# Substitutions in a nanobody against a Streptomyces response regulatory protein

The starting design was a nanobody (VHH) modelled against a response regulatory domain-containing protein from Streptomyces, possibly a single domain of it.

Target sequence: MITVLLVATDEEAVVLREHIHRNPHFRVISHTPSPRLALAQAHVLLPDVAVLDPSMNGDSDPAVLFTGLRALAPPSGVILRTTPATADFPELGDVLEEGAVHRAPRDDENSLMEALITIGRRRESCDPDR

Starting nanobody: EVQLAESGGGLVEPGGSLRLSCAASGRAFRFYDFGWGRQAPGKQRELVATINILGRTNYVDSVKGRFTISRDNAKNTVYLQMNSLKPEDTAVYYCNAGLLLANGEPKDSWGQGTQVTVSS

This is the structural model for those sequences.
Amino acid sequence: MITVLLVATDEEAVVLREHIHRNPHFRVISHTPSPRLALAQAHVLLPDVAVLDPSMNGDSDPAVLFTGLRALAPPSGVILRTTPATADFPELGDVLEEGAVHRAPRDDENSLMEALITIGRRRESCDPDR
Amino acid sequence: EVQLAESGGGLVEPGGSLRLSCAASGRAFRFYDFGWGRQAPGKQRELVATINILGRTNYVDSVKGRFTISRDNAKNTVYLQMNSLKPEDTAVYYCNAGLLLANGEPKDSWGQGTQVTVSS
Repeated sequence: MITVLLVATDEEAVVLREHIHRNPHFRVISHTPSPRLALAQAHVLLPDVAVLDPSMNGDSDPAVLFTGLRALAPPSGVILRTTPATADFPELGDVLEEGAVHRAPRDDENSLMEALITIGRRRESCDPDR
Repeated sequence: EVQLAESGGGLVEPGGSLRLSCAASGRAFRFYDFGWGRQAPGKQRELVATINILGRTNYVDSVKGRFTISRDNAKNTVYLQMNSLKPEDTAVYYCNAGLLLANGEPKDSWGQGTQVTVSS
């Protein structure tokens, strides 16, 4: 069971939850539109992966959220949901170029699940070294 | 990809101090974890100090209280302040940078090393 934290509006989270739960290996354990609250929840819930959607509000810099998620023990995986626009998360361009996050375009209906499977496969095979 | 260049090593008497510097290239410096490892002749390299992406530090017991790791994100530089040096601290010291890739695999980079010799 791979746990997922969604950072998105309630409306978008309904859509994302339905999509993710088509694969019973993944479970959305919480969602919030607030990056600040998402980080607070992540400290308690320790999700395996966080999905950052462009619908999240601007109460905190996305780079602060990314940094906090990666400082967890164990660190959370990070997926960036993107629109066709190329600059949804300009604060995270450098980590995207370094390969530290998965990008899941909204217009590629398989991309989110492919990213989740990639993260899930790795985390299961490295269980003792998380 | 990050490149690391260490400096500040040298010869020092027991009880003395040195400050090592690690210049890191690349645009993603603030998102890396850093550390200092050391390798004495005939021994395996050991990581003795780490500083994570949030600035939280960890040390092995043998250097705790004597060594201080720090980072300056504005200068893309990592430091190791070494006080109360002992002959047992003699080693080549290497800067380490770590980044967790999207697939969960760690990506480690190491510098070329700088010699620290503590001798009476």

However plausible they look, the structures and binding effects described here were computed, never measured. Residues are numbered sequentially along each chain, without an antibody numbering scheme.

In CDR1, binder F31 lay against target A63, F66 and V95, while binder R27 formed salt bridges with target D94 and E97. Target E98 met both binder Y32 and, from CDR3, binder K107. In CDR2, I53 and L54 rested on the target helix carrying T67 and A71. CDR3 also ran along the target loop from G99 to H102 and reached target R122.

Round 1. The substitution A102P replaced a CDR3 alanine that made a main-chain hydrogen bond with target G99 and touched target A100, V101 and H102. Due to A102P, the predicted interaction was severely undermined, and the starting design remained the running best. The variant could not be placed reliably on the target. Proline lacks an amide hydrogen and restricts the backbone, so it probably fitted poorly where the chains ran so close.

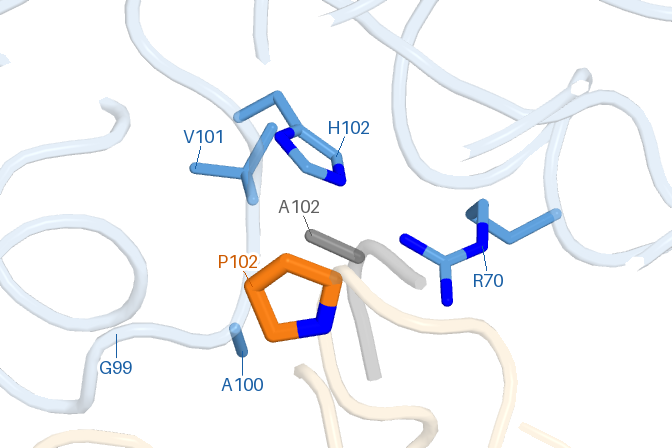
A102P beside target R70 and G99 to H102, with the old side chain in gray, the new one in orange and target residues in blue. Throughout, dashed lines are the polar contacts of just the one model drawn; the description keeps to bonds found in a majority of the models.

Round 2. Y32R/L54V changed the CDR1 tyrosine that hydrogen-bonded to target E98 and the CDR2 leucine that lay on target T67 and A71. Following these substitutions, the nanobody was predicted to bind more strongly, and it became the running best. Binder R32 formed a salt bridge with target E98, while the shorter V54 reached only target A71. Charge pairing is a plausible source of the gain, although neither substitution was tested alone.

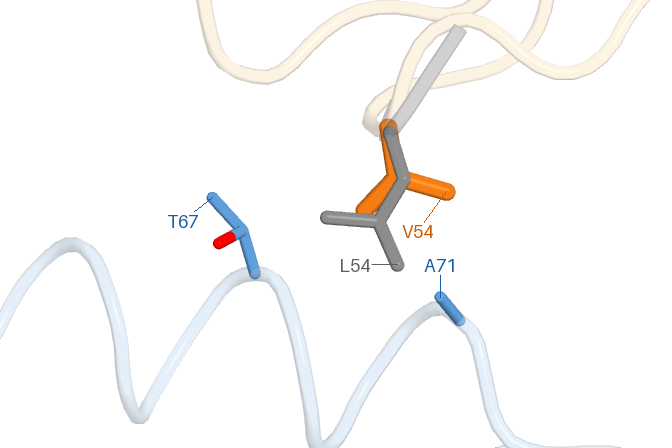
L54V beside target T67 and A71.

Round 3. R27Y/A102L replaced the CDR1 arginine paired with target D94 and E97, along with the CDR3 alanine beside target G99 to H102. The predicted effect was much weaker binding, and both substitutions were dropped. No trustworthy arrangement of the complex emerged. Losing the positive charge, crowding the target loop with leucine, or both could have been responsible.

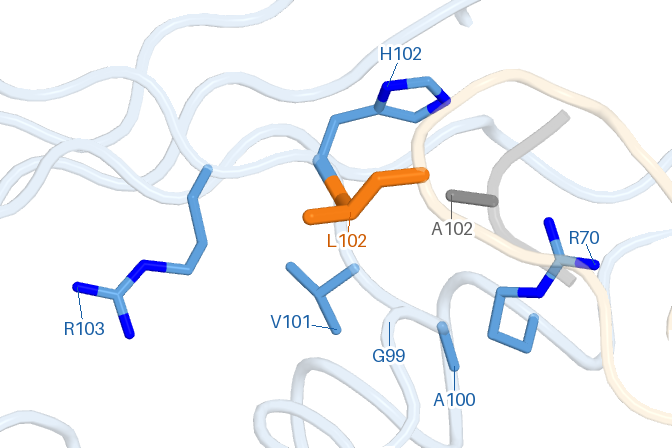
A102L beside target R70 and G99 to R103.

Round 4. R32S put serine in place of the CDR1 arginine that paired with target E98. Predicted affinity was badly compromised, so R32 stayed. Serine found no lasting partner on the target, and binder A28 lost its contact with target D94. A short, neutral side chain apparently could not reach the glutamate, which may have loosened the neighbouring part of CDR1.

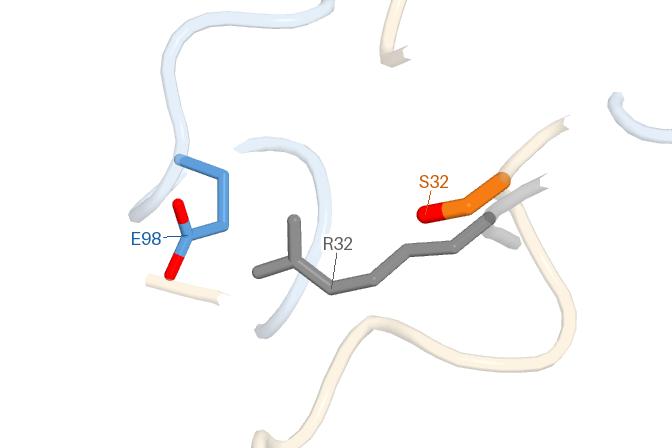
R32S beside target E98.

Round 5. F31M changed the CDR1 phenylalanine seated among target A63, F66, T67, L92 and V95. In the predictions, the binder bearing F31M fell far short of the running best and was set aside. Its position on the target was uncertain. Methionine is hydrophobic too, but its flexible chain probably could not replace a broad, rigid ring on this largely nonpolar patch.

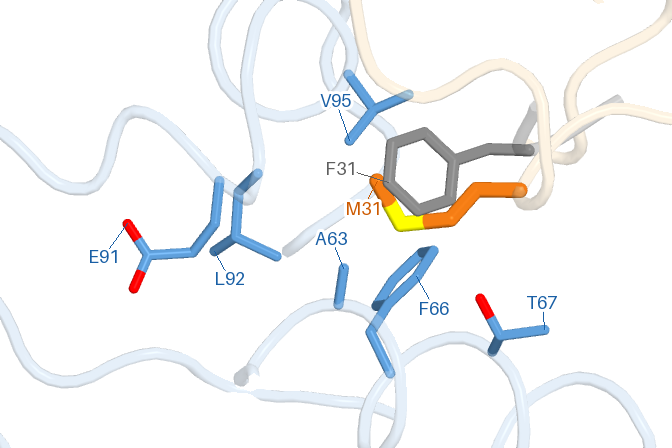
F31M among target A63, F66, T67, L92 and V95.

Round 6. F31T exchanged the same ring, with its contacts around target F66 and V95, for threonine. This was predicted to be a far worse binder, and F31 was retained. Again the modelling gave no dependable complex. Small and partly polar, threonine would be expected to leave much of the hydrophobic patch uncovered.

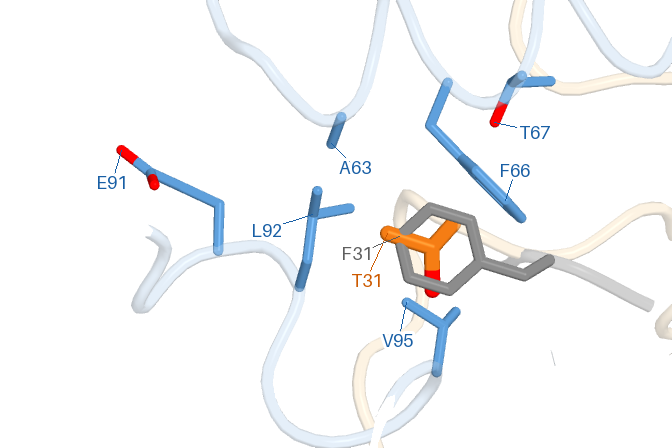
F31T among target A63, F66, T67, L92 and V95.

Round 7. I53Y introduced tyrosine where a CDR2 isoleucine had rested on target T67 and A71. Due to I53Y, the modelled interaction was greatly weakened, and the running best stood. There was no reliable placement from which to read contacts. One possibility is that the long aromatic side chain was too bulky to lie against this helix face.

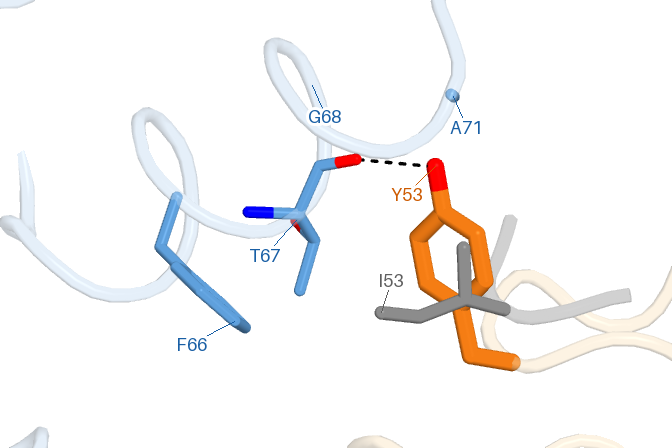
I53Y beside target F66, T67, G68 and A71.

Round 8. I53L swapped that isoleucine, on target T67 and A71, for its isomer leucine. Following I53L, the nanobody was expected to bind more strongly, and the substitution was carried forward. L53 kept those contacts and added target R70, although a salt bridge between binder E105 and target R122 disappeared. Leucine branches farther from the backbone, which may have matched the helix surface better without adding volume.

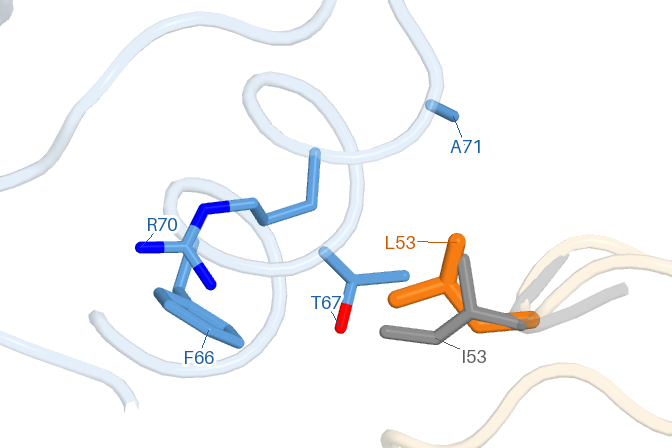
I53L beside target F66, T67, R70 and A71.

Round 9. L53S replaced the new leucine, which touched target T67, R70 and A71. The computed effect was weaker binding, so L53 was kept. Serine contacted only target T67, which binder F31 now touched as well. The loss of nonpolar contact with target R70 and A71 probably explains the decline, suggesting that this position suited a medium-sized aliphatic side chain.

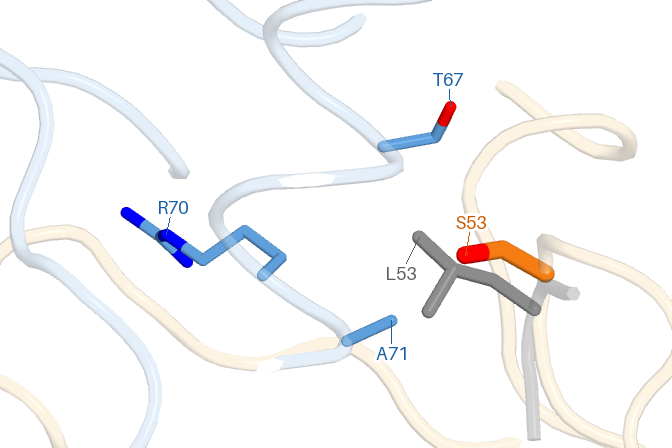
L53S beside target T67, R70 and A71.

Round 10. A102G removed the methyl group from the CDR3 alanine, which touched target V101 and H102 and shared a backbone hydrogen bond with target G99. Predicted affinity improved, making this the running best. The nanobody shifted, and G102 gave up the old contacts, merely grazing target R122 and R123. The backbones of binder R27 and A28 now hydrogen-bonded to target E98, and A28 met target V95. Meanwhile, binder E1 lost its hydrogen bond to target E98, and binder R27 parted from target E97. Glycine's small size and backbone freedom probably helped indirectly, by letting CDR1 settle differently.

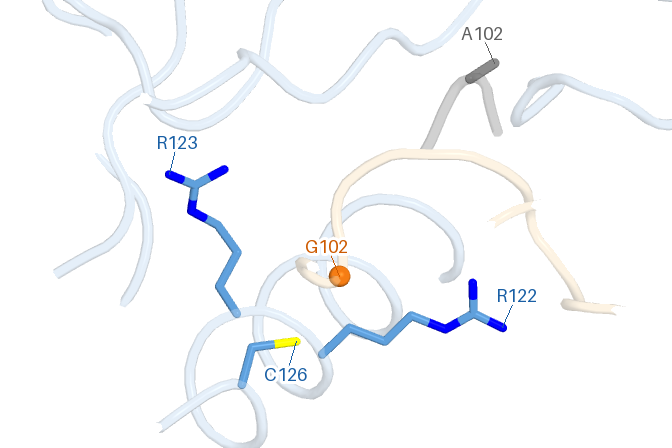
A102G near target R122, R123 and C126, with the old binder laid onto the new pose.

Round 11. R32Y/E105R altered CDR1 and CDR3 together. Binder R32 had paired with target E98, binder E105 had made a backbone hydrogen bond to target R122, and both had touched target A100. The binder bearing R32Y/E105R was predicted to underperform the running best by a wide margin and was discarded. Both new residues still touched target A100, but Y32 offered target E98 only a hydrogen bond, and R105 lacked the bond to target R122. The lost salt bridge, repulsion near the target arginine, or both may have contributed.

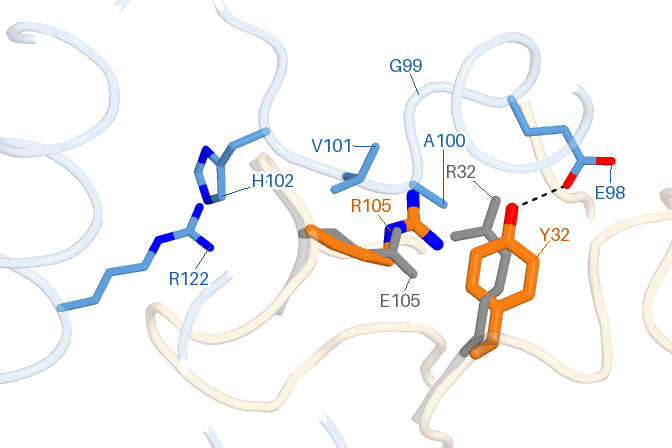
R32Y/E105R beside target E98 to H102 and R122.

Round 12. F31W enlarged the CDR1 ring lying on target A63, F66, L92 and V95. This was predicted to be a roughly neutral change for binding, and the running best kept F31. Tryptophan touched the same target residues, though binder A28 lost contact with target V95. The patch seemed to accept a larger aromatic group without rewarding it.

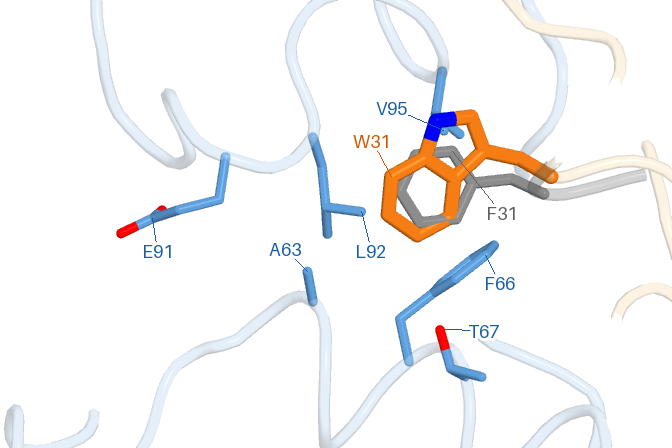
F31W among target A63, F66, T67, L92 and V95.

Round 13. V54L/G102A restored two starting residues, where binder V54 had touched target A71 and binder G102 had brushed target R122 and R123. Due to this pair, the computed interaction was weakened, and neither reversion was kept. L54 regained target T67, and A102 returned to target G99 to H102, making backbone hydrogen bonds there. The nanobody shifted, so that binder R27 and A28 lost their backbone bonds to target E98 and A28 left target V95. Given round 10, the alanine is a reasonable suspect: closer CDR3 contact may have come at CDR1's expense.

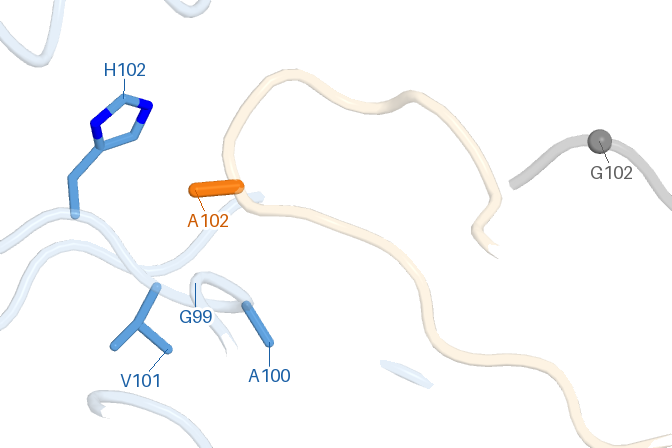
G102A beside target G99 to H102, with the old binder laid onto the new pose.

Round 14. F31Y added a hydroxyl to the ring that contacted target A63, F66, L92 and V95. Following F31Y, the nanobody was predicted to bind about as strongly as before, and the running best was unchanged. Tyrosine preserved those contacts, and binder R27 regained a salt bridge with target E97, to no evident benefit. Across the variants at position 31, an aromatic ring appeared to be what mattered.

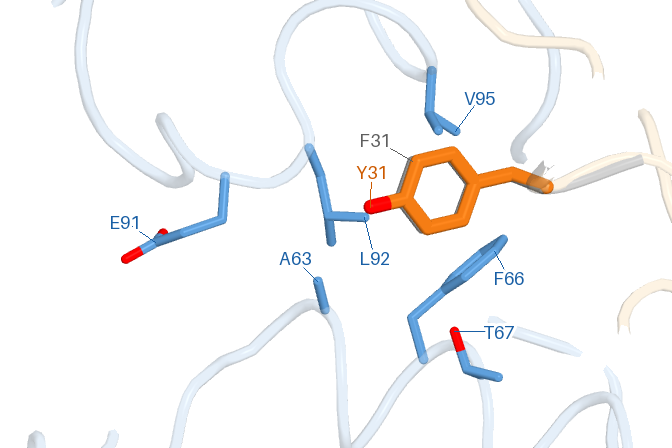
F31Y among target A63, F66, T67, L92 and V95.

Round 15. F31W/G102S changed both the ring on target A63, F66, L92 and V95 and the glycine near target R122 and R123. The predicted effect was far weaker binding, and the pair was dropped. In a shifted complex, S102 hydrogen-bonded to target G99 and touched target V101 and H102. W31 left target A63 and L92 and hydrogen-bonded to target T67, while binder R27 and A28 lost their backbone bonds to target E98. Since F31W alone had been neutral, serine probably drove the loss, by itself or by imposing a position that suited tryptophan poorly.

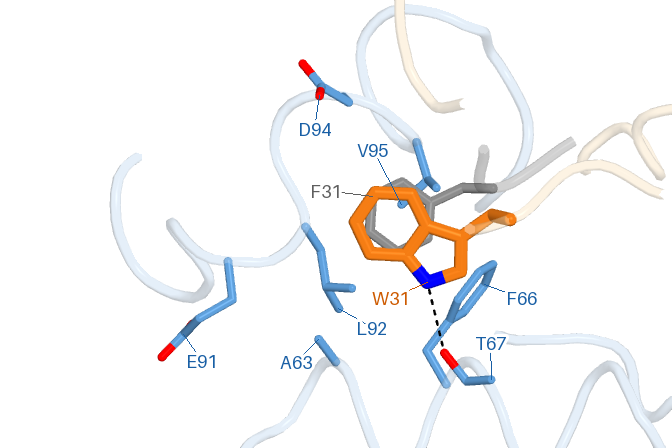
F31W among target A63, F66, T67, L92, D94 and V95.

The best design overall came from round 10 and carried Y32R/I53L/L54V/A102G. It was predicted to bind far better than the starting design, with a confidently modelled interface.

Final nanobody: EVQLAESGGGLVEPGGSLRLSCAASGRAFRFRDFGWGRQAPGKQRELVATINLVGRTNYVDSVKGRFTISRDNAKNTVYLQMNSLKPEDTAVYYCNAGLLLGNGEPKDSWGQGTQVTVSS

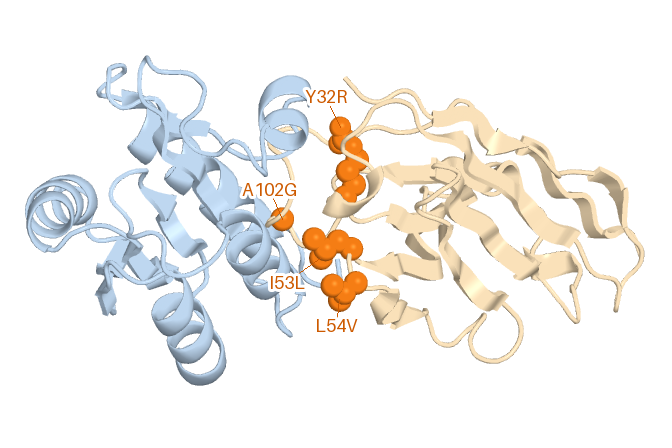
The whole final complex, with the target in pale blue, the binder in pale orange and side chains that differ from the start as orange spheres.

For this target, the predictions favored an aromatic ring at binder position 31, covering target A63, F66, L92 and V95, and arginine at binder position 32, paired with target E98. They favored leucine at binder position 53 against target T67, R70 and A71. Valine was acceptable beside it at 54, though its own contribution was never isolated. At binder position 102 they favored glycine, which accompanied hydrogen bonding between the CDR1 backbone and target E98.

The final model also paired binder R27 with target D94 and binder D33 with target R70, and set binder N103, E105 and P106 by target R122 and R123, but none of these positions was varied alone. The predictions argued against methionine or threonine at binder position 31, serine at 32, tyrosine or serine at 53, and probably anything larger than glycine at 102, even where it added local contacts.